# Fitting a minibinder to NosL

This site on the bacterial nitrous oxide reductase accessory protein NosL poses a mixed chemical problem. Oily side chains lie among lysines, arginines and exposed backbone, so a binder must cover nonpolar surface while satisfying polar neighbors.

Target sequence: MRALPSTTLNRLGRLALAPFCALLLMAGTSGAASKAASSAPPKEAKCPVCGMFVAKYPNWAASASYRDGSVTYFDGPKDLFAYYLNPKKFDPAKKRSDIVSLQVKDYYSLASIDATKAYFVTGSKVLGPMGKELVPFARQADAAGFSSDHQGRRVLRFPEVTLELLKTLE

Starting 69-residue binder: QRRRRRLLYQGDDDYDYNGKKYDYFIFHYDDDDDDDKLYVMLMNDDESYLFYYDDNGRLVLLAKRRRRR

Structure prediction before any mutation:
């Protein structure tokens, strides 16, 4: 079914329910490309907000994953939010309600993290590919330390990022 | 016809609002009428708030409700 609750399959995992459901879970083909190979953006991916090739700045890369398995890439969190808060402006063929995941890179570890759980430092001296940026962190303590070290102005959560805020990053 | 709610995030987070801690939820509706507004709900044991992003990308309060345990 979904990613297994550890308790359900921990015991024996002998569920002979519907074979067709099991086929979707058995990524035996290279059908896991969107998942297993998603650590780096495709070299041809362009940010729909600024038009830059995202692979030029992999440490800043952000993404929106859709229900149909497609992925939109961005060259930083600023452009991810600019897109997400007004997607018809940049890609009218996409629906915001079809987005199932938003990812950014932790500034220190470079791990992909869920933007909706992240902490963002704004107003610091650290610049991204397009200048002023939201600098993302998985942990609040890291965001606070970075803000202190780099003269950050605010530490924000996802709901605090607005289009008005993004204009201050232009 | 009924709108389907699509959760983007349902939290176990400590979100600070008005000096209190909340879990928060982010969701859309997938209505074909193109009303895919982005909603944010803050919830703790005592109360909940519902916001949405307006057309200018600002967070606007829609409702506040008290909860009973």
């Amino acid at each position: 079914m979904r990613a297994l609750p550890s308790t359900t399959l921990n015991r024996l995992g002998r569920l002979a329910l519907a074979p067709f459901c099991a086929l979707l879970l058995m990524a035996g083909t290279s059908g896991a490309a969107s998942k297993a190979a998603s650590s780096a953006p495709p070299k041809e991916a362009k940010c729909p907000v600024c038009g830059m090739f995202v692979a030029k700045y992999p440490n800043w890369a952000a993404s929106a994953s859709y229900r149909d398995g497609s992925v939109t890439y961005f060259d930083g969190p600023k452009d991810l939010f600019a897109y997400y808060l007004n997607p018809k402006k940049f890609d009218p063929a996409k629906k915001r309600s079809d987005i199932v995941s938003l990812q950014v890179k932790d500034y220190y570890s470079l791990a992909s993290i869920d933007a909706t759980k992240a902490y963002f430092v704004t107003g610091s001296k650290v610049l991204g590919p397009m200048g002023k940026e939201l600098v993302p962190f998985a942990r609040q303590a890291d965001a606070a330390g970075f803000s202190s070290d780099h003269q950050g102005r605010r530490v924000l959560r996802f709901p605090e990022v607005t289009l008005e805020l993004l204009k201050t990053l232009e | 016809q009924r709108r389907r709610r699509r959760l983007l995030y349902q939290g176990d987070d400590d979100y600070d609002y008005n000096g209190k801690k909340y879990d928060y939820f982010i969701f859309h509706y997938d209505d074909d009428d193109d009303d895919d507004k982005l909603y944010v709900m803050l919830m703790n044991d005592d109360e909940s708030y519902l916001f949405y992003y307006d057309d200018n990308g600002r967070l606007v309060l829609l409702a506040k409700r008290r909860r009973r345990r």

All structures and outcomes here are computed predictions, untested by experiment. Each round makes substitutions in the baseline, the best binder so far, and only improvements carry forward.

## The central strands and their neighbors

Problem 1. If you try tyrosine 9 to threonine, isoleucine 26 to valine and aspartate 34 to glutamate, what do you anticipate?

Solution. Essentially no change in predicted binding. Thr9 gives up packing against target Lys117 but hydrogen-bonds to target Thr116. Val26 keeps only target Phe158, and position 34 stays unengaged. New salt bridges elsewhere may offset the lost packing.

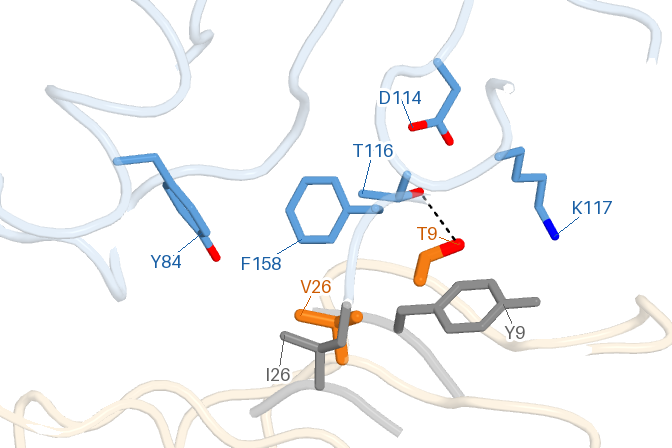
Tyrosine 9 to threonine and isoleucine 26 to valine near target Thr116 and Phe158, with old side chains gray, new ones orange and target residues blue. Only one of the repeated predictions is pictured each time, with dashes for its possible hydrogen bonds; the text follows the consensus of the predictions, so the two can differ.

Problem 2. Do histidine 28 to glutamine, tyrosine 53 to leucine and asparagine 56 to alanine make the binder stick better?

Solution. No, predicted binding is far worse, with no reliable pose. In the baseline, His28 hydrogen-bonds to target Tyr84, and Tyr53 to the backbone of target Pro159. Leucine lacks tyrosine's hydroxyl, which may contribute.

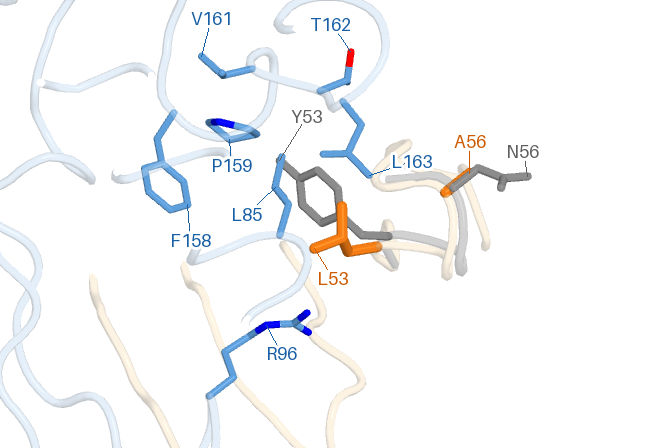
Tyrosine 53 to leucine and asparagine 56 to alanine near target Leu85, Pro159 and Leu163.

Problem 3. Might arginine 5 to valine, tyrosine 9 to alanine and serine 48 to glutamate weaken binding?

Solution. No, predicted binding improves, and all three carry forward. Val5 now grazes target Phe20, Ala9 keeps target Thr116 but loses Lys117, and position 48 remains unengaged. The binder shifts and gains hydrogen bonds to target Lys117 and Ser97, possibly explaining the gain.

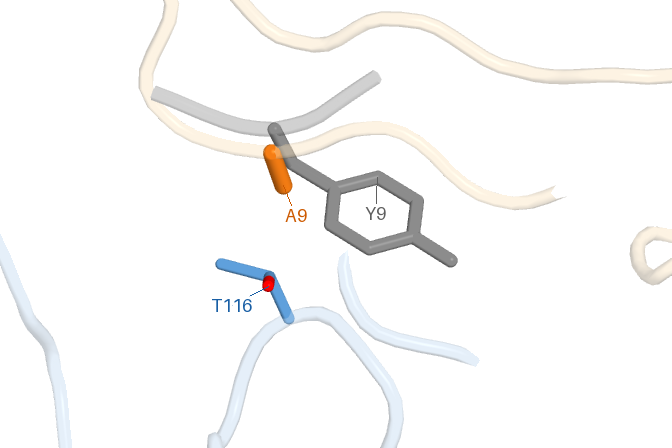
Tyrosine 9 to alanine near target Thr116, with the old binder overlaid on the new pose.

Problem 4. Is it true that leucine 7 to tryptophan, tyrosine 15 to valine and glycine 57 to asparagine leave binding unaffected?

Solution. No, predicted binding drops sharply, and the binder cannot be placed confidently. Valine may be too short to cover target Arg157, Pro159 and Glu160 as Tyr15 does. Replacing Gly57 could also disturb its backbone hydrogen bond with target Leu163.

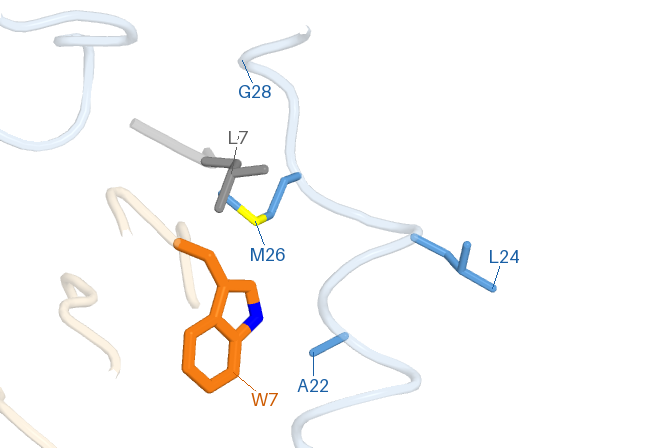
Leucine 7 to tryptophan near target Leu24 and Met26.

Problem 5. What would you expect from aspartate 14 to threonine with tyrosine 15 to methionine?

Solution. A large predicted improvement, giving a new baseline. Met15 covers the same residues as tyrosine, perhaps fitting better through its flexibility. Thr14 keeps a backbone hydrogen bond to target Arg157 but loses the salt bridge, while binder Asp13 now pairs with target Arg157 and Lys117.

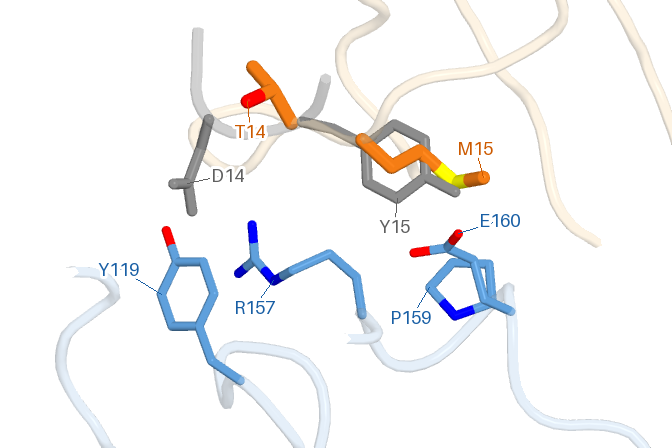
Aspartate 14 to threonine and tyrosine 15 to methionine near target Arg157, Pro159 and Glu160.

## The acidic loop and surrounding strands

Problem 6. Do phenylalanine 25 to methionine and leucine 38 to glutamate tighten binding?

Solution. No, predicted binding stays roughly level. Position 25 has no lasting contact either way. Position 38 trades target Tyr84 for Arg96, whose positive charge may make glutamate tolerable.

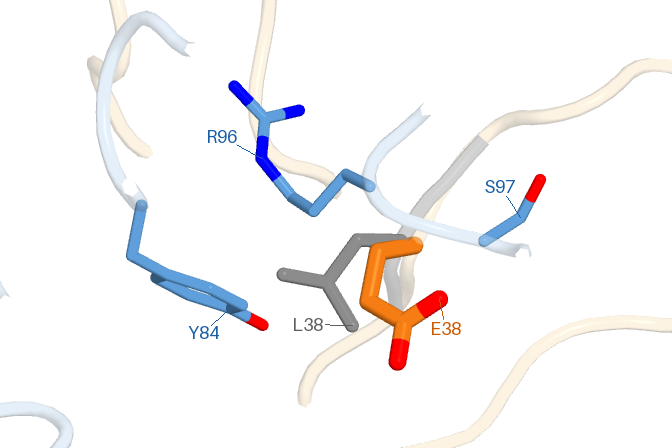
Leucine 38 to glutamate near target Tyr84 and Arg96, with the old binder overlaid on the new pose.

Problem 7. Might threonine 14 to aspartate, aspartate 32 to tryptophan and tyrosine 53 to methionine give poorer binding?

Solution. Yes, much poorer binding is expected, and no dependable pose emerges. Methionine cannot reproduce Tyr53's hydrogen bonds to the backbone of target Pro159 and Val161. Both Tyr53 replacements accompany large losses, suggesting that it matters, though neither is tested alone.

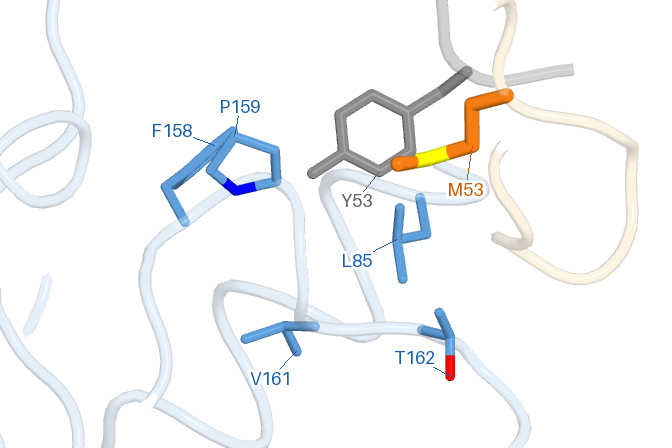
Tyrosine 53 to methionine near target Leu85, Pro159 and Val161.

Problem 8. Is binding unaffected by aspartate 34 to tyrosine and leucine 50 to phenylalanine?

Solution. Yes, the prediction is essentially unchanged. Neither position holds a lasting target contact before or after, which probably explains why the rings add nothing.

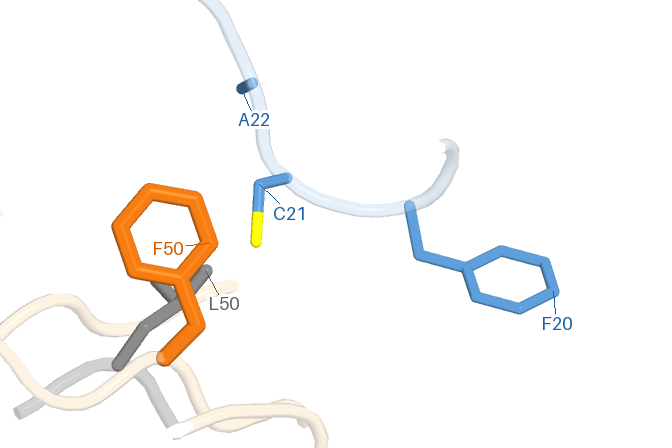
Leucine 50 to phenylalanine near target Phe20.

Problem 9. What do you anticipate from leucine 7 to methionine and aspartate 36 to glutamate?

Solution. About the same predicted binding. Met7 loosens contact with target Leu24. Glu36 loses the hydrogen bonds to target Ser97 but keeps those to Arg96, which may suffice.

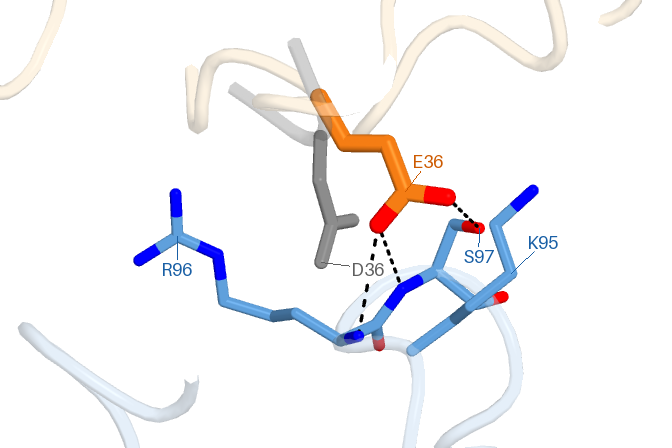
Aspartate 36 to glutamate near target Lys95, Arg96 and Ser97.

Problem 10. Do aspartate 13 to asparagine and leucine 38 to arginine strengthen binding?

Solution. No, predicted binding worsens. Neutral Asn13 loses the salt bridges to target Lys117 and Arg157. Arg38 still lies against target Tyr84 but brings positive charge close to target Arg96, a likely source of repulsion.

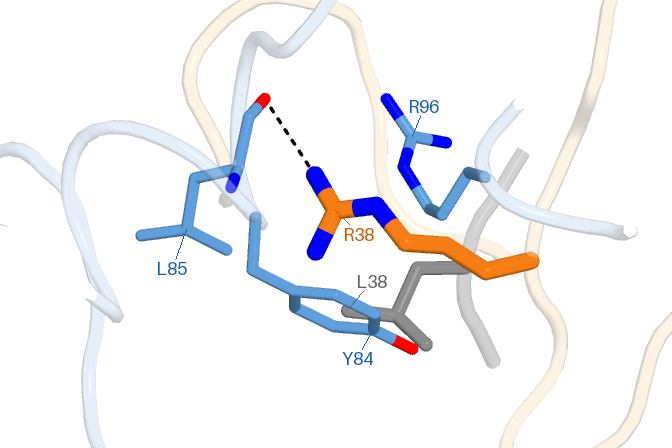
Leucine 38 to arginine near target Tyr84 and Arg96.

Problem 11. Might arginine 2 to glutamate and aspartate 13 to serine weaken binding?

Solution. No, better binding is predicted, and both join the baseline. Position 2 stays unengaged, while Ser13 gives up the same salt bridges and only brushes the target. Binder Leu38 gains packing against target Arg96, but the contacts do not clearly explain the improvement. The bridges appear dispensable, casting more suspicion on Arg38 in round 10.

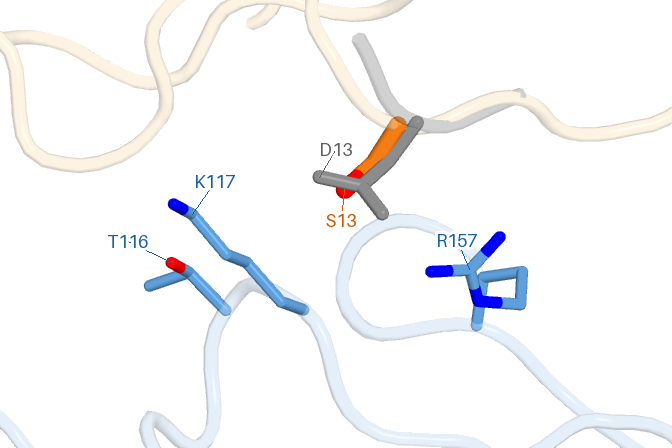
Aspartate 13 to serine near target Lys117 and Arg157.

Problem 12. Is it true that leucine 8 to alanine and leucine 38 to alanine make no difference?

Solution. No, predicted binding falls. Ala8 loses leucine's packing and backbone hydrogen bond with target Thr116, whereas Ala38 still meets target Tyr84 and Arg96. Both smaller side chains probably bury less nonpolar surface.

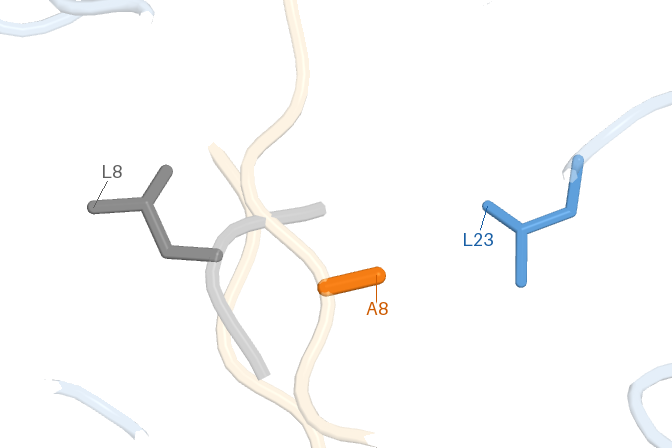
Leucine 8 to alanine near target Leu23, with the old binder overlaid on the new pose.

Problem 13. What follows from aspartate 36 to valine, leucine 38 to phenylalanine and leucine 59 to valine?

Solution. A large predicted decline. Phe38 adds contact with target Leu85, and position 59 remains peripheral. Nonpolar Val36 loses the hydrogen bonds to both target Ser97 and Arg96, a plausible cause, since the tolerated Glu36 keeps the latter.

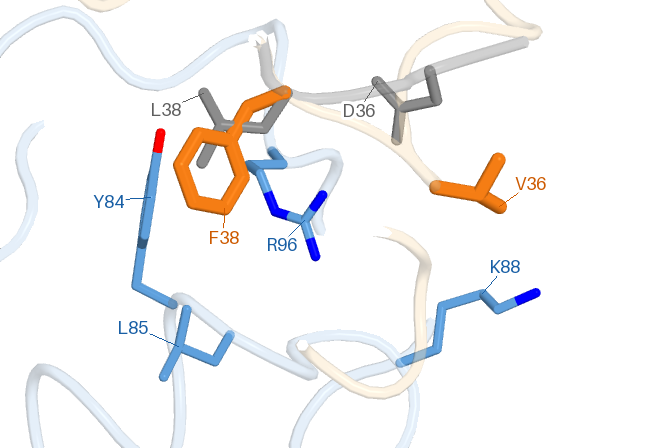
Aspartate 36 to valine and leucine 38 to phenylalanine near target Tyr84, Leu85 and Arg96, with the old binder overlaid on the new pose.

## The first strand and outlying loops

Problem 14. Do glutamine 10 to aspartate, phenylalanine 25 to tyrosine and lysine 37 to arginine help the binder stick?

Solution. Yes, predicted binding improves, and all three are kept. Asp10 now skims target Lys117, Arg37 skims target Arg96 as lysine does, and position 25 stays unengaged. The benefit may be indirect: the shifted binder sets Val5 against target Leu24 and Leu50 against target Phe20, while Ser13 hydrogen-bonds to target Arg157.

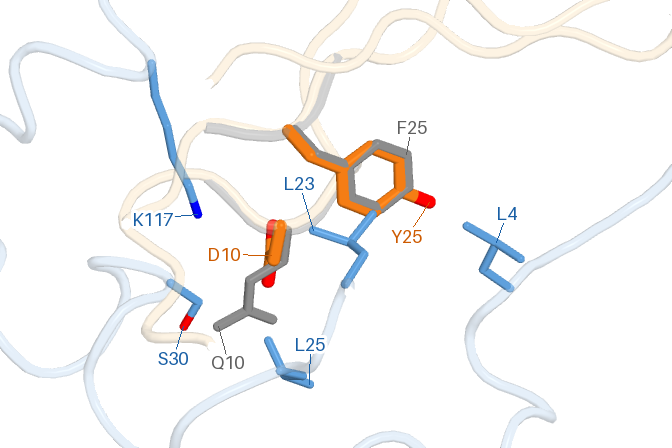
Glutamine 10 to aspartate and phenylalanine 25 to tyrosine near target Lys117 and Leu23, with the old binder overlaid on the new pose.

Problem 15. Might glutamate 2 to proline, valine 5 to leucine and asparagine 56 to phenylalanine impair binding?

Solution. Yes, poorer binding is expected. Pro2 and Phe56 gain no contacts. Leu5 loses target Leu24, and binder Leu50 leaves target Phe20, suggesting that this oily patch contributes.

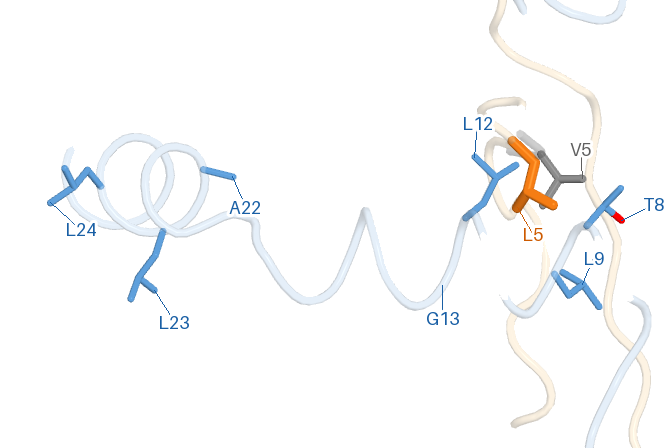
Valine 5 to leucine near target Leu23 and Leu24.

Problem 16. Do arginine 6 to tyrosine and aspartate 55 to alanine leave binding unaffected?

Solution. No, predicted binding drops steeply. Tyr6 removes a like charge beside target Arg67 and hydrogen-bonds to the target backbone at Val100 instead of Ser97. Position 55 still grazes target Asn86. The shifted binder loses contacts with target Leu24, Leu102 and Tyr84, which may outweigh any electrostatic relief.

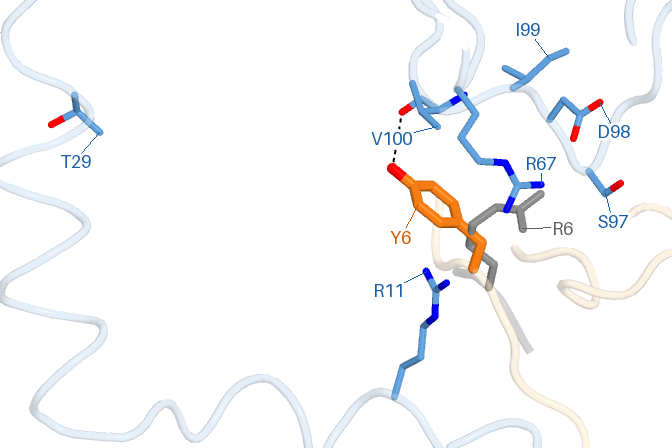
Arginine 6 to tyrosine near target Arg67, Ser97 and Val100.

## The whole interface

The best design comes from round 14 and also carries the substitutions of rounds 3, 5 and 11. It is predicted to bind far better than the start, with a confidently modelled interface.

Final sequence: QERRVRLLADGDSTMDYNGKKYDYYIFHYDDDDDDDRLYVMLMNDDEEYLFYYDDNGRLVLLAKRRRRR

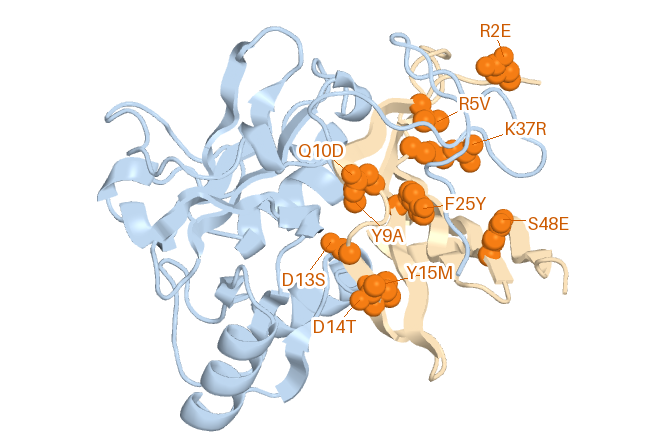
The final complex, with the target pale blue, the binder pale orange and side chains that differ from the start as orange spheres.

Because substitutions come in groups, individual preferences remain inferences. The predictions favor nonpolar binder side chains over the oily patches: Leu8 on target Leu102, Met15 on target Pro159, isoleucine or valine at 26 on target Phe158, and Val5 on target Leu24. Binder position 38 suits leucine and tolerates glutamate.

Around this packing, they favor hydrogen bonding from binder Arg6, His28, Tyr53 and an acidic residue at 36, with small neutral polar residues at 13 and 14 and glycine at 57. They disfavor designs that put positive charge at 38, shorten Leu8, place valine at 15, or make 36 or 53 nonpolar.